# An antibody Fv against a hyacinth Bowman-Birk inhibitor

## The covered surface

The binder covered a patch of loops and a short helical turn on Bowman-Birk type proteinase inhibitor A4 from Hyacinthus orientalis. All structures and binding outcomes described here were computed, with no measured affinities behind them.

Target sequence: WPPVEGRPSCKRCGACTRMWPPEANRCVCDDIVPQCHEGCSKCEKVDTRSGKPLYQCQSFEYYNCAA

Starting Fv: VH: EVQLVESGGGLVQPGGSLRLSCAASGFTFSYYAMNWVRQAPGKGLEWVGEIYAEPDDYTTHYAESVKGRFTISRDDSKNSLYLQMNSLKTEDTAVYYCARLDFLIGRRSRDRDSSDPWGQGTTVTVSS VL: DIVMTQTPLSLSVTPGQPASISCKSSQSLLYSNGKNVLNWVLQKPGQSPQRLIYEASNRDSGVPDRFSGSGSGTDFTLKISRVEAEDVGVYYCMQLGPLITFGQGTKLEIK

Predicted structure:
């Protein structure tokens, strides 16, 4: 797995894989963002009230998840 | 309204087989590892095994006491978890729970994900 | 396998008095983010288990603030500041490593 330093941040991680050690896990990030991070393999557009395009990364990726 | 509902428990003779089911609702079942936990009469909780989600290739792990006799499977299209129990022994007599035992690194739930969901359990009795 | 050892295995408490349950793990449960993968579970009589505390010290929604979890690494404690009749049941610590394991349970009774 990639180093913990330099991983994208996620404010609200959803489900995570069940690997040991904990740093080996990928998670779904529930954050809705103006642009998915470069490592996101499944970036989907999300409908919002703003009318601006917003996105959610719907793939399991290596994040630094907020507490 | 996250729910887990077990079924398929019953009375079976030693050496017999039984298949348990667990129906899940109220969450994205396919994202989560799922677990079976059992409790023999008058005893504590004993983990039986876990099946991982698709990103972990549905990998399974089992307690040593059931390895080779029990098989965990899932059908994500039906939101269902299964436990196939073969070569049953009297010491397998227990209430069997399905549970989503969240691995909390990277998780912060608000309302619906604030507790690990457990089913109500289904009773398996292995007796002559 | 990580062994979880609870003490005591049984408690009889006068209502309104405090209770304390110890849980020790054979290996550290501490993550790199400073969180411990240790939960406390209560099974009330005739009910399914329910989580009370996650990550050693966080109360689940709806859990009264008289419950508190503390500790880190290998030594953990669940405290009830003032035991009430509804608190009866069996308390388990559990760890969520690759092979999940439970403590033996601590039965809490009202005296």
């Amino acid at each position: 797995w990639p180093p913990v330093e330099g991983r994208p941040s996620c404010k609200r991680c959803g489900a995570c894989t069940r690997m040991w050690p904990p740093e080996a896990n990928r998670c779904v990030c529930d954050d809705i963002v103006p642009q998915c991070h470069e490592g996101c393999s499944k970036c989907e557009k999300v409908d919002t009230r703003s009318g601006k395009p917003l996105y959610q990364c719907q793939s399991f990726e290596y994040y630094n998840c907020a507490a | 309204e996250v729910q887990l509902v077990e079924s398929g428990g019953g009375l079976v003779q030693p050496g017999g087989s039984l298949r348990l089911s667990c129906a899940a609702s109220g969450f994205t079942f396919s994202y989560y590892a799922m677990n079976w936990v059992r409790q023999a009469p008058g005893k504590g909780l004993e983990w039986v095994g876990e099946i991982y989600a698709e990103p972990d290739d549905y990998t399974t792990h089992y307690a040593e006491s059931v390895k080779g006799r029990f098989t965990i499977s899932r059908d994500d299209s039906k939101n269902s978890l299964y436990l196939q129990m073969n070569s049953l022994k009297t010491e397998d007599t227990a209430v069997y729970y399905c549970a989503r035992l969240d691995f909390l690194i990277g998780r912060r739930s608000r309302d619906r994900d604030s507790s690990d969901p457990w089913g109500q359990g289904t009773t398996v009795t292995v007796s002559s | 396998d990580i062994v979880m050892t609870q003490t005591p295995l049984s408690l009889s408490v006068t209502p309104g008095q405090p209770a304390s349950i110890s849980c020790k793990s054979s290996q550290s449960l501490l993550y790199s983010n400073g969180k411990n993968v240790l939960n406390w579970v209560l099974q009330k009589p005739g009910q399914s288990p329910q989580r009370l505390i996650y990550e050693a010290s966080n109360r689940d929604s709806g859990v009264p603030d008289r419950f508190s979890g503390s500790g880190s690494g290998t030594d953990f404690t669940l405290k009830i500041s003032r035991v009430e009749a509804e608190d009866v049941g069996v308390y388990y610590c559990m760890q969520l490593g690759p092979l999940i394991t439970f403590g033996q349970g601590t039965k809490l009774e009202i005296k």

Binder residues carry H: or L: for the heavy or light chain and are numbered sequentially along each; target residues have no prefix. Initially, Arg18 lay between the chains, salt-bridged to H:Glu50. The heavy chain covered Ala15, Val28 and Phe60, and the light chain met Trp20, Pro22 and Glu23. Each round mutated the incumbent, the best design so far, and was judged against it.

## The flanks of the site

Round 1 put histidine in place of H:Tyr31 (against Ala15, Val28 and Phe60), leucine in place of H:Gly106 (grazing Cys65) and tryptophan in place of L:Tyr31 (against Trp20 and Pro22). The variant was predicted to bind worse. The pose shifted, and although leucine reached Cys65, histidine lost Ala15 and tryptophan lost Pro22, perhaps loosening both flanks.

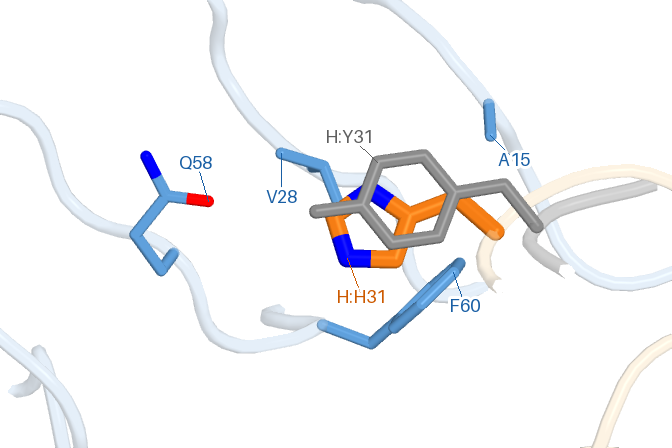
Histidine (orange) in place of H:Tyr31 (gray), with the target's Ala15, Val28, Gln58 and Phe60 (blue). Only one of the repeated predictions is pictured each time, with dashes for its possible hydrogen bonds; the description keeps to bonds found in a majority of the models.

Round 2 tried methionine in place of L:Tyr31, aspartate in place of L:Gly97, whose backbone hydrogen-bonded to Arg18, and glutamine in place of L:Ile100, which grazed that arginine. Binding was far less likely, by the model. No reliable pose emerged to show why.

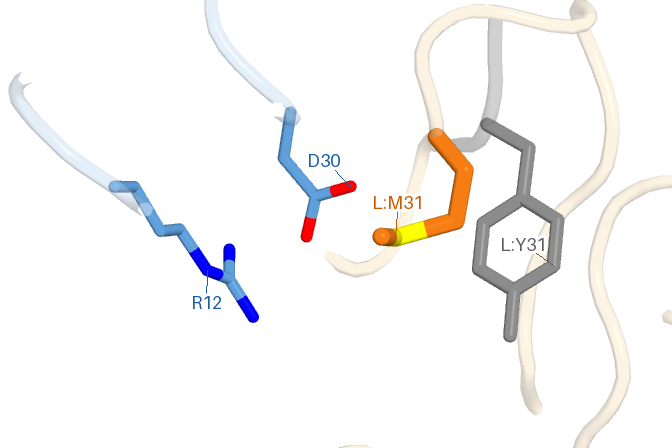
Methionine in place of L:Tyr31, with Arg12 and Asp30, the old binder overlaid on the new pose.

Round 3 repeated aspartate in place of L:Gly97, with leucine in place of both L:Tyr31 and H:Tyr32, which touched Ala15. This was expected to hurt greatly, and the pose was again uncertain. Losing the light-chain ring or crowding the glycine site could explain both rounds.

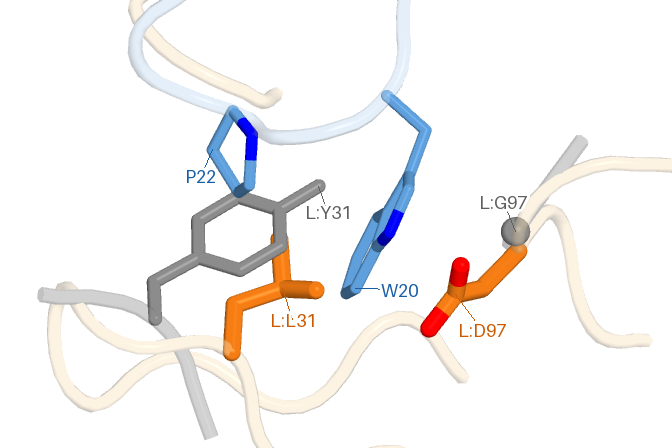
Leucine in place of L:Tyr31 and aspartate in place of L:Gly97, with Trp20 and Pro22.

## Around Arg18

Round 4 introduced valine in place of H:Ala53 (no stable contact), asparagine in place of H:Asp56 (on Thr17, Met19 and the Arg18 backbone) and glutamine in place of H:Phe103 (on Arg18, Trp20 and Pro22). It was inferior by the score, with a structure too uncertain to interpret.

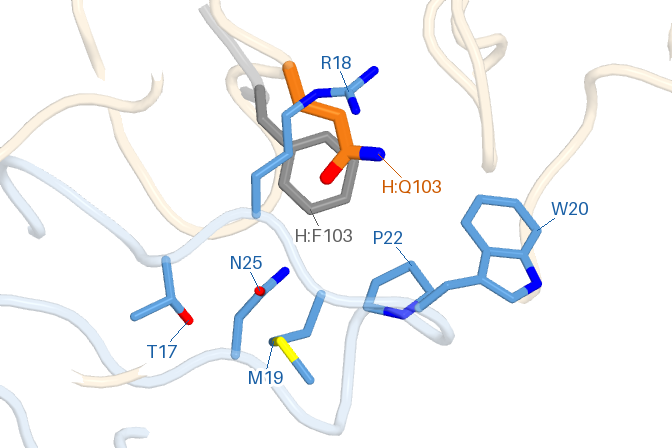
Glutamine in place of H:Phe103, with Arg18, Trp20 and Pro22.

Round 5 put lysine in place of H:Tyr52, which lay against Arg18 and hydrogen-bonded to its backbone, and tyrosine in place of H:Asp111 and H:Asp113, neither in steady contact. The mutations were predicted to boost binding, and all were carried forward. Lysine kept both interactions despite the neighbouring positive charge, and L:Ile100 closed on Arg18. The new tyrosines found no lasting partners, so the contacts left the gain largely unexplained.

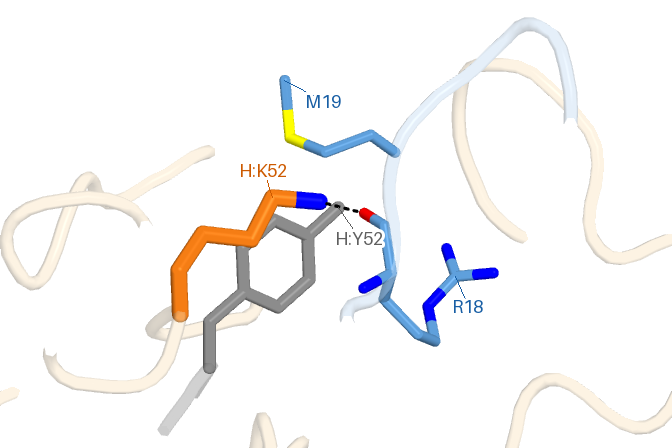
Lysine in place of H:Tyr52, with Arg18 and Met19.

Round 6 tested threonine in place of H:Phe103 and tyrosine in place of L:Ile100, both Arg18 contacts, plus tyrosine in place of L:Ser32, which hydrogen-bonded to Glu23. Predicted binding diminished sharply. The larger light-chain residues may have crowded the interface, but no dependable pose supported this.

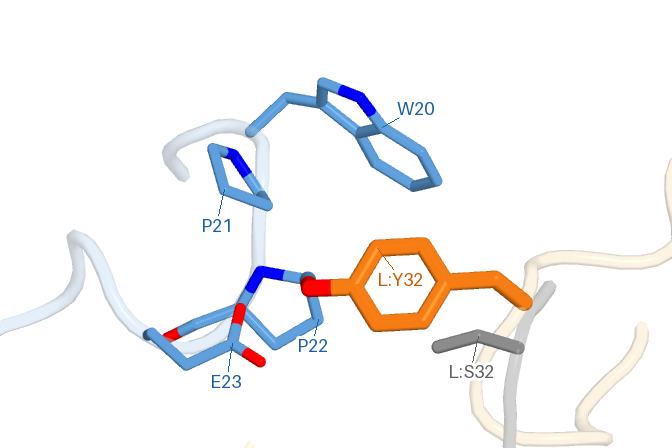
Tyrosine in place of L:Ser32, with Trp20 through Glu23, the old binder overlaid on the new pose.

Round 7 combined threonine in place of H:Phe103 with valine in place of H:Pro55 (on Thr17, Arg26 and Phe60) and arginine in place of L:Pro98 (on Trp20). By the score, it was probably inferior. Valine lost Thr17 and threonine lost Pro22, which may have outweighed new contacts, including a bond from the L:Arg98 backbone to Arg18.

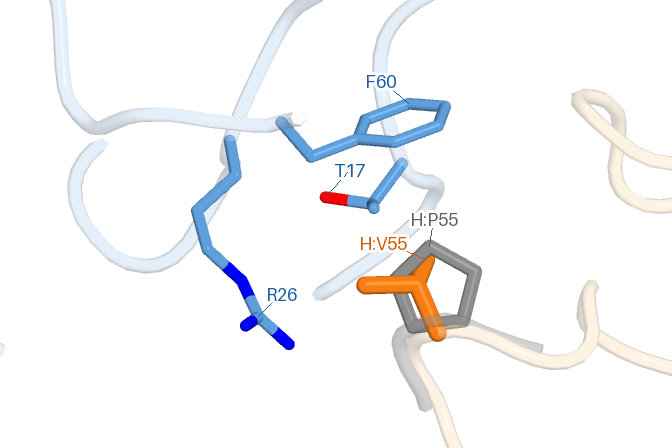
Valine in place of H:Pro55, with Thr17, Arg26 and Phe60.

Round 8 brought tyrosine in place of H:Lys52 (on Arg18), glycine in place of H:Arg110 (no stable contact) and proline in place of L:Gly97 (now just brushing Arg18 and Trp20). The design was predicted to bind far worse. Tyrosine held Arg18, but the pose moved and H:Asp56 lost a salt bridge to Arg26. Rigid proline possibly distorted a loop that needed glycine.

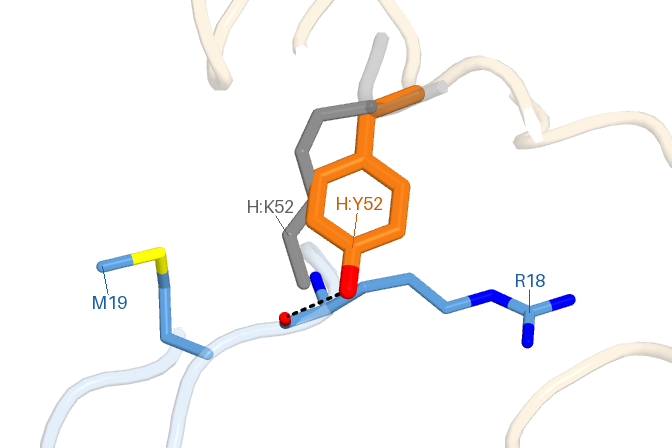
Tyrosine in place of H:Lys52, with Arg18 and Met19.

Round 9 put phenylalanine in place of both H:Lys52 and H:Gly106, which skimmed the target's C-terminus, and asparagine in place of H:Asp56, the partner of Arg26. The model made binding much less likely and gave no trustworthy pose. Phenylalanine's inability to donate lysine's hydrogen bond may have contributed.

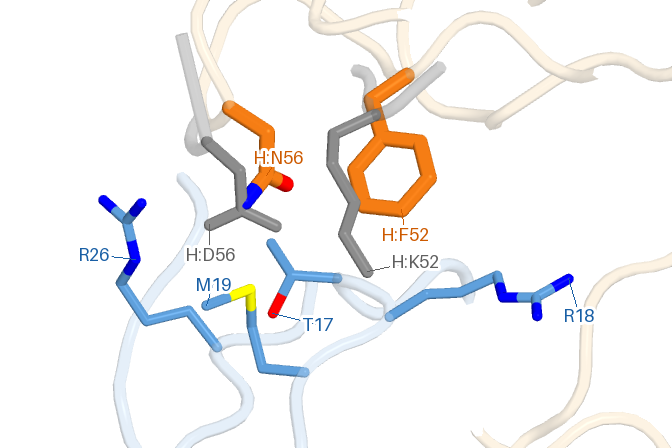
Asparagine in place of H:Asp56 and phenylalanine in place of H:Lys52, with Thr17, Arg18, Met19 and Arg26.

## The Phe60 patch

Round 10 tried arginine in place of H:Tyr31 (on Ala15, Val28 and Phe60), threonine in place of H:Phe103 (on Arg18 and Pro22) and glycine in place of the unengaged H:Arg110. Superior by the score, this became the incumbent. Arginine preserved the packing and added a hydrogen bond to Gln58, while threonine formed one with Arg18. Either bond could have helped, although threonine's earlier showings suggested that context mattered.

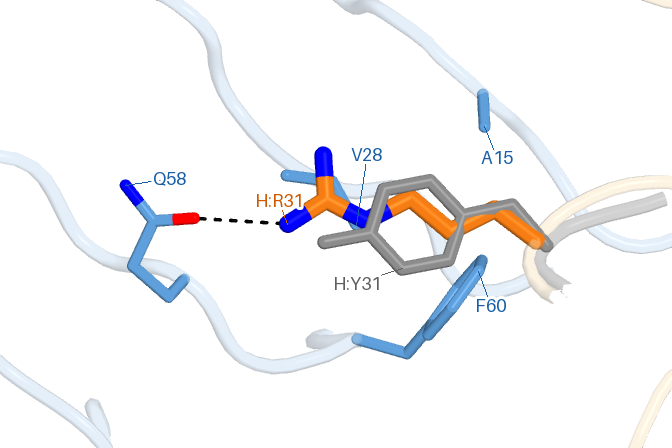
Arginine in place of H:Tyr31, with Ala15, Val28, Gln58 and Phe60.

Round 11 introduced isoleucine in place of both H:Ala53 (no stable contact) and H:Leu101 (grazing Arg18), with asparagine in place of H:Asp56 (on Thr17, Met19 and Arg26). The set was expected to help and was retained. H:Ile53 settled against Thr17 and Phe60, and H:Tyr111 hydrogen-bonded to Asp30. Asparagine kept its packing, and the added nonpolar contact plausibly offset the lost salt bridge.

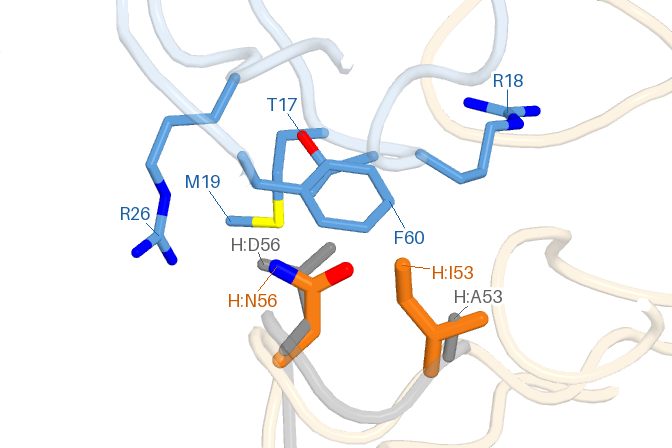
Asparagine in place of H:Asp56 and isoleucine in place of H:Ala53, with Thr17, Met19, Arg26 and Phe60.

## CDR-H3 and the Trp20 edge

Round 12 tested asparagine in place of H:Thr103, which hydrogen-bonded to Arg18, with alanine in place of L:Val37 and lysine in place of L:Pro98, both against Trp20. Much worse binding was predicted. Arg18 lost that bond and its salt bridge to H:Glu50, and alanine scarcely reached Trp20. New contacts elsewhere apparently could not compensate.

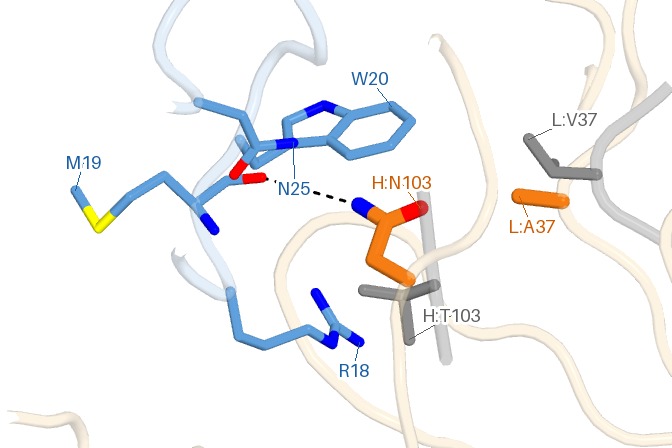
Asparagine in place of H:Thr103 and alanine in place of L:Val37, with Arg18, Met19 and Trp20.

Round 13 put proline in place of H:Thr103, leucine in place of L:Val37 and asparagine in place of H:Tyr111, which touched Arg12 and Asp30. The result was far inferior by the score. In a shifted pose, all three positions lost most or all of their contacts, a likely cause.

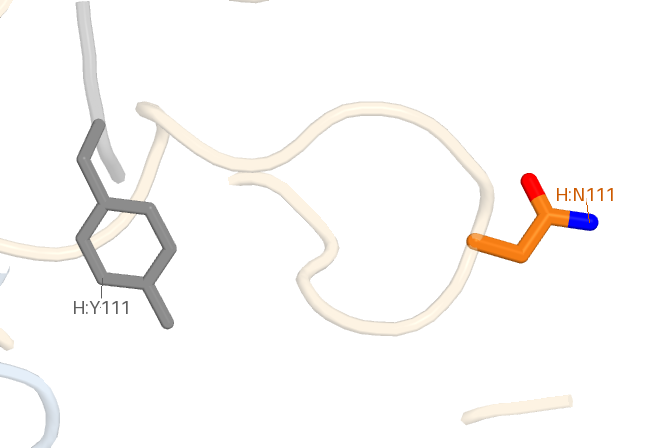
Asparagine in place of H:Tyr111, the old binder overlaid on the new pose, with no target residue near enough to draw.

## CDR-H1 and CDR-H2

Round 14 brought serine in place of H:Arg31 (on the Phe60 patch and Gln58) and tryptophan in place of both H:Lys52 (on Arg18 and Met19) and H:Leu104 (grazing Pro22). These mutations were predicted to diminish binding greatly. The pose was unresolved, so crowding by tryptophan or lost reach with serine remained conjectures.

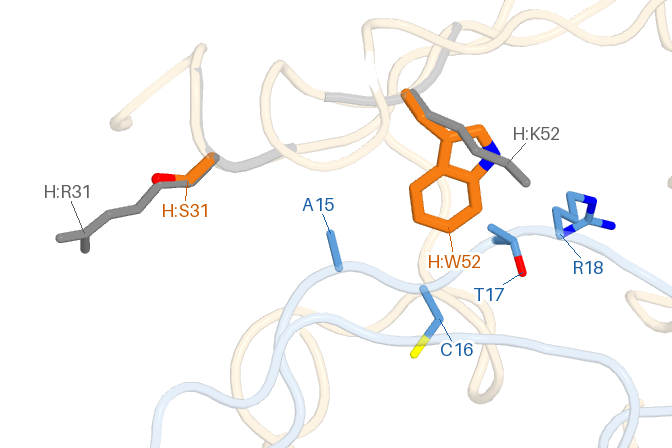
Tryptophan in place of H:Lys52 and serine in place of H:Arg31, with Ala15 through Arg18, the old binder overlaid on the new pose.

Round 15 tried leucine in place of H:Arg31 and, at two Arg18 contacts, asparagine in place of H:Lys52 and aspartate in place of H:Thr103. The combination was expected to hurt severely. Leucine lost Val28 and Gln58, asparagine lost Met19, and aspartate hardly met Arg18, suggesting that opposite charge could not substitute for fit.

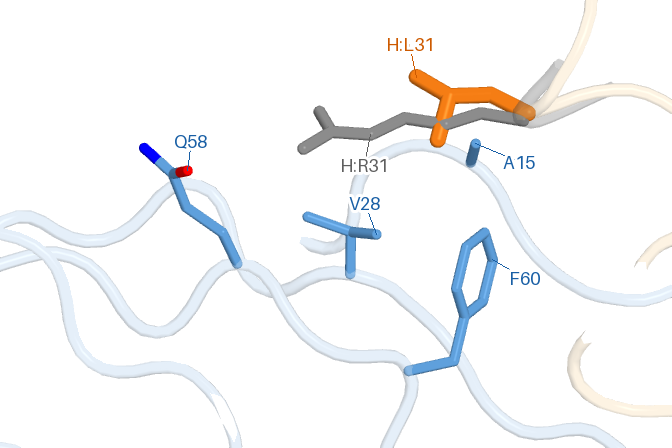
Leucine in place of H:Arg31, with Ala15, Val28, Gln58 and Phe60.

Round 16 put tyrosine in place of both H:Arg31 and H:Lys52, and valine in place of H:Pro55 (on Arg26 and Phe60). The variant was far less likely to bind, by the model. No credible pose was available to apportion the loss.

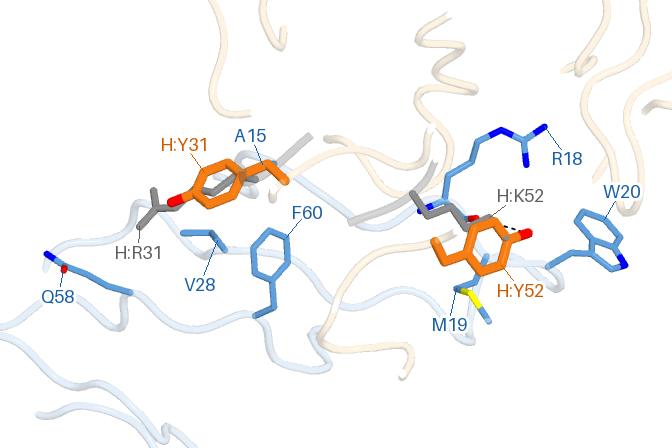
Tyrosine in place of H:Arg31 and H:Lys52, with Arg18, Met19, Gln58 and Phe60.

## The whole interface

The best design was that of round 11, which accumulated the mutations of rounds 5, 10 and 11. It was predicted to bind far better than the start, with a confidently modelled interface.

Final Fv: VH: EVQLVESGGGLVQPGGSLRLSCAASGFTFSRYAMNWVRQAPGKGLEWVGEIKIEPNDYTTHYAESVKGRFTISRDDSKNSLYLQMNSLKTEDTAVYYCARIDTLIGRRSGYRYSSDPWGQGTTVTVSS VL: DIVMTQTPLSLSVTPGQPASISCKSSQSLLYSNGKNVLNWVLQKPGQSPQRLIYEASNRDSGVPDRFSGSGSGTDFTLKISRVEAEDVGVYYCMQLGPLITFGQGTKLEIK

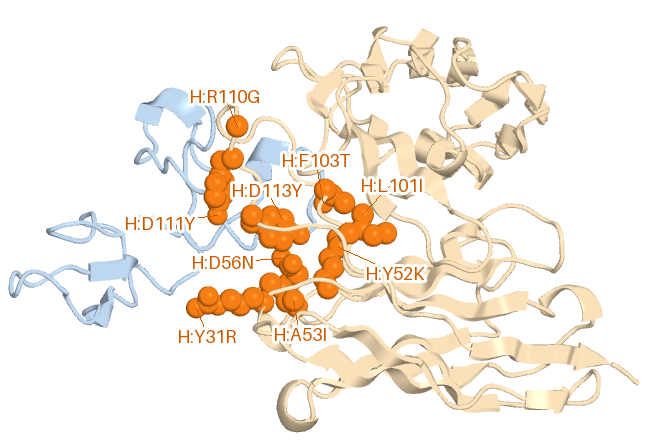
The final complex, with the target pale blue, the binder pale orange and mutated side chains as orange spheres.

Because mutations always came in threes, preferences at single positions remained inferences. The predictions favored surrounding Arg18 with polar partners: an acid at H:Glu50, a long, slender donor at H:Lys52, a small hydroxyl residue at H:Thr103 and the backbone of L:Gly97. On the Phe60 patch they favored nonpolar packing from H:Ile53 and H:Pro55, with H:Arg31 both packing and reaching Gln58. Trp20 was covered by aromatic L:Tyr31 and compact, nonpolar L:Val37 and L:Pro98, while H:Tyr111 extended the interface to Arg12 and Asp30.

The predictions disfavored every combination that replaced L:Tyr31, L:Gly97, L:Val37 or H:Thr103, put an aromatic ring in place of H:Lys52, or shortened H:Arg31. Overall, they favored adding packing and hydrogen bonds while leaving the light-chain contacts and the network around Arg18 intact.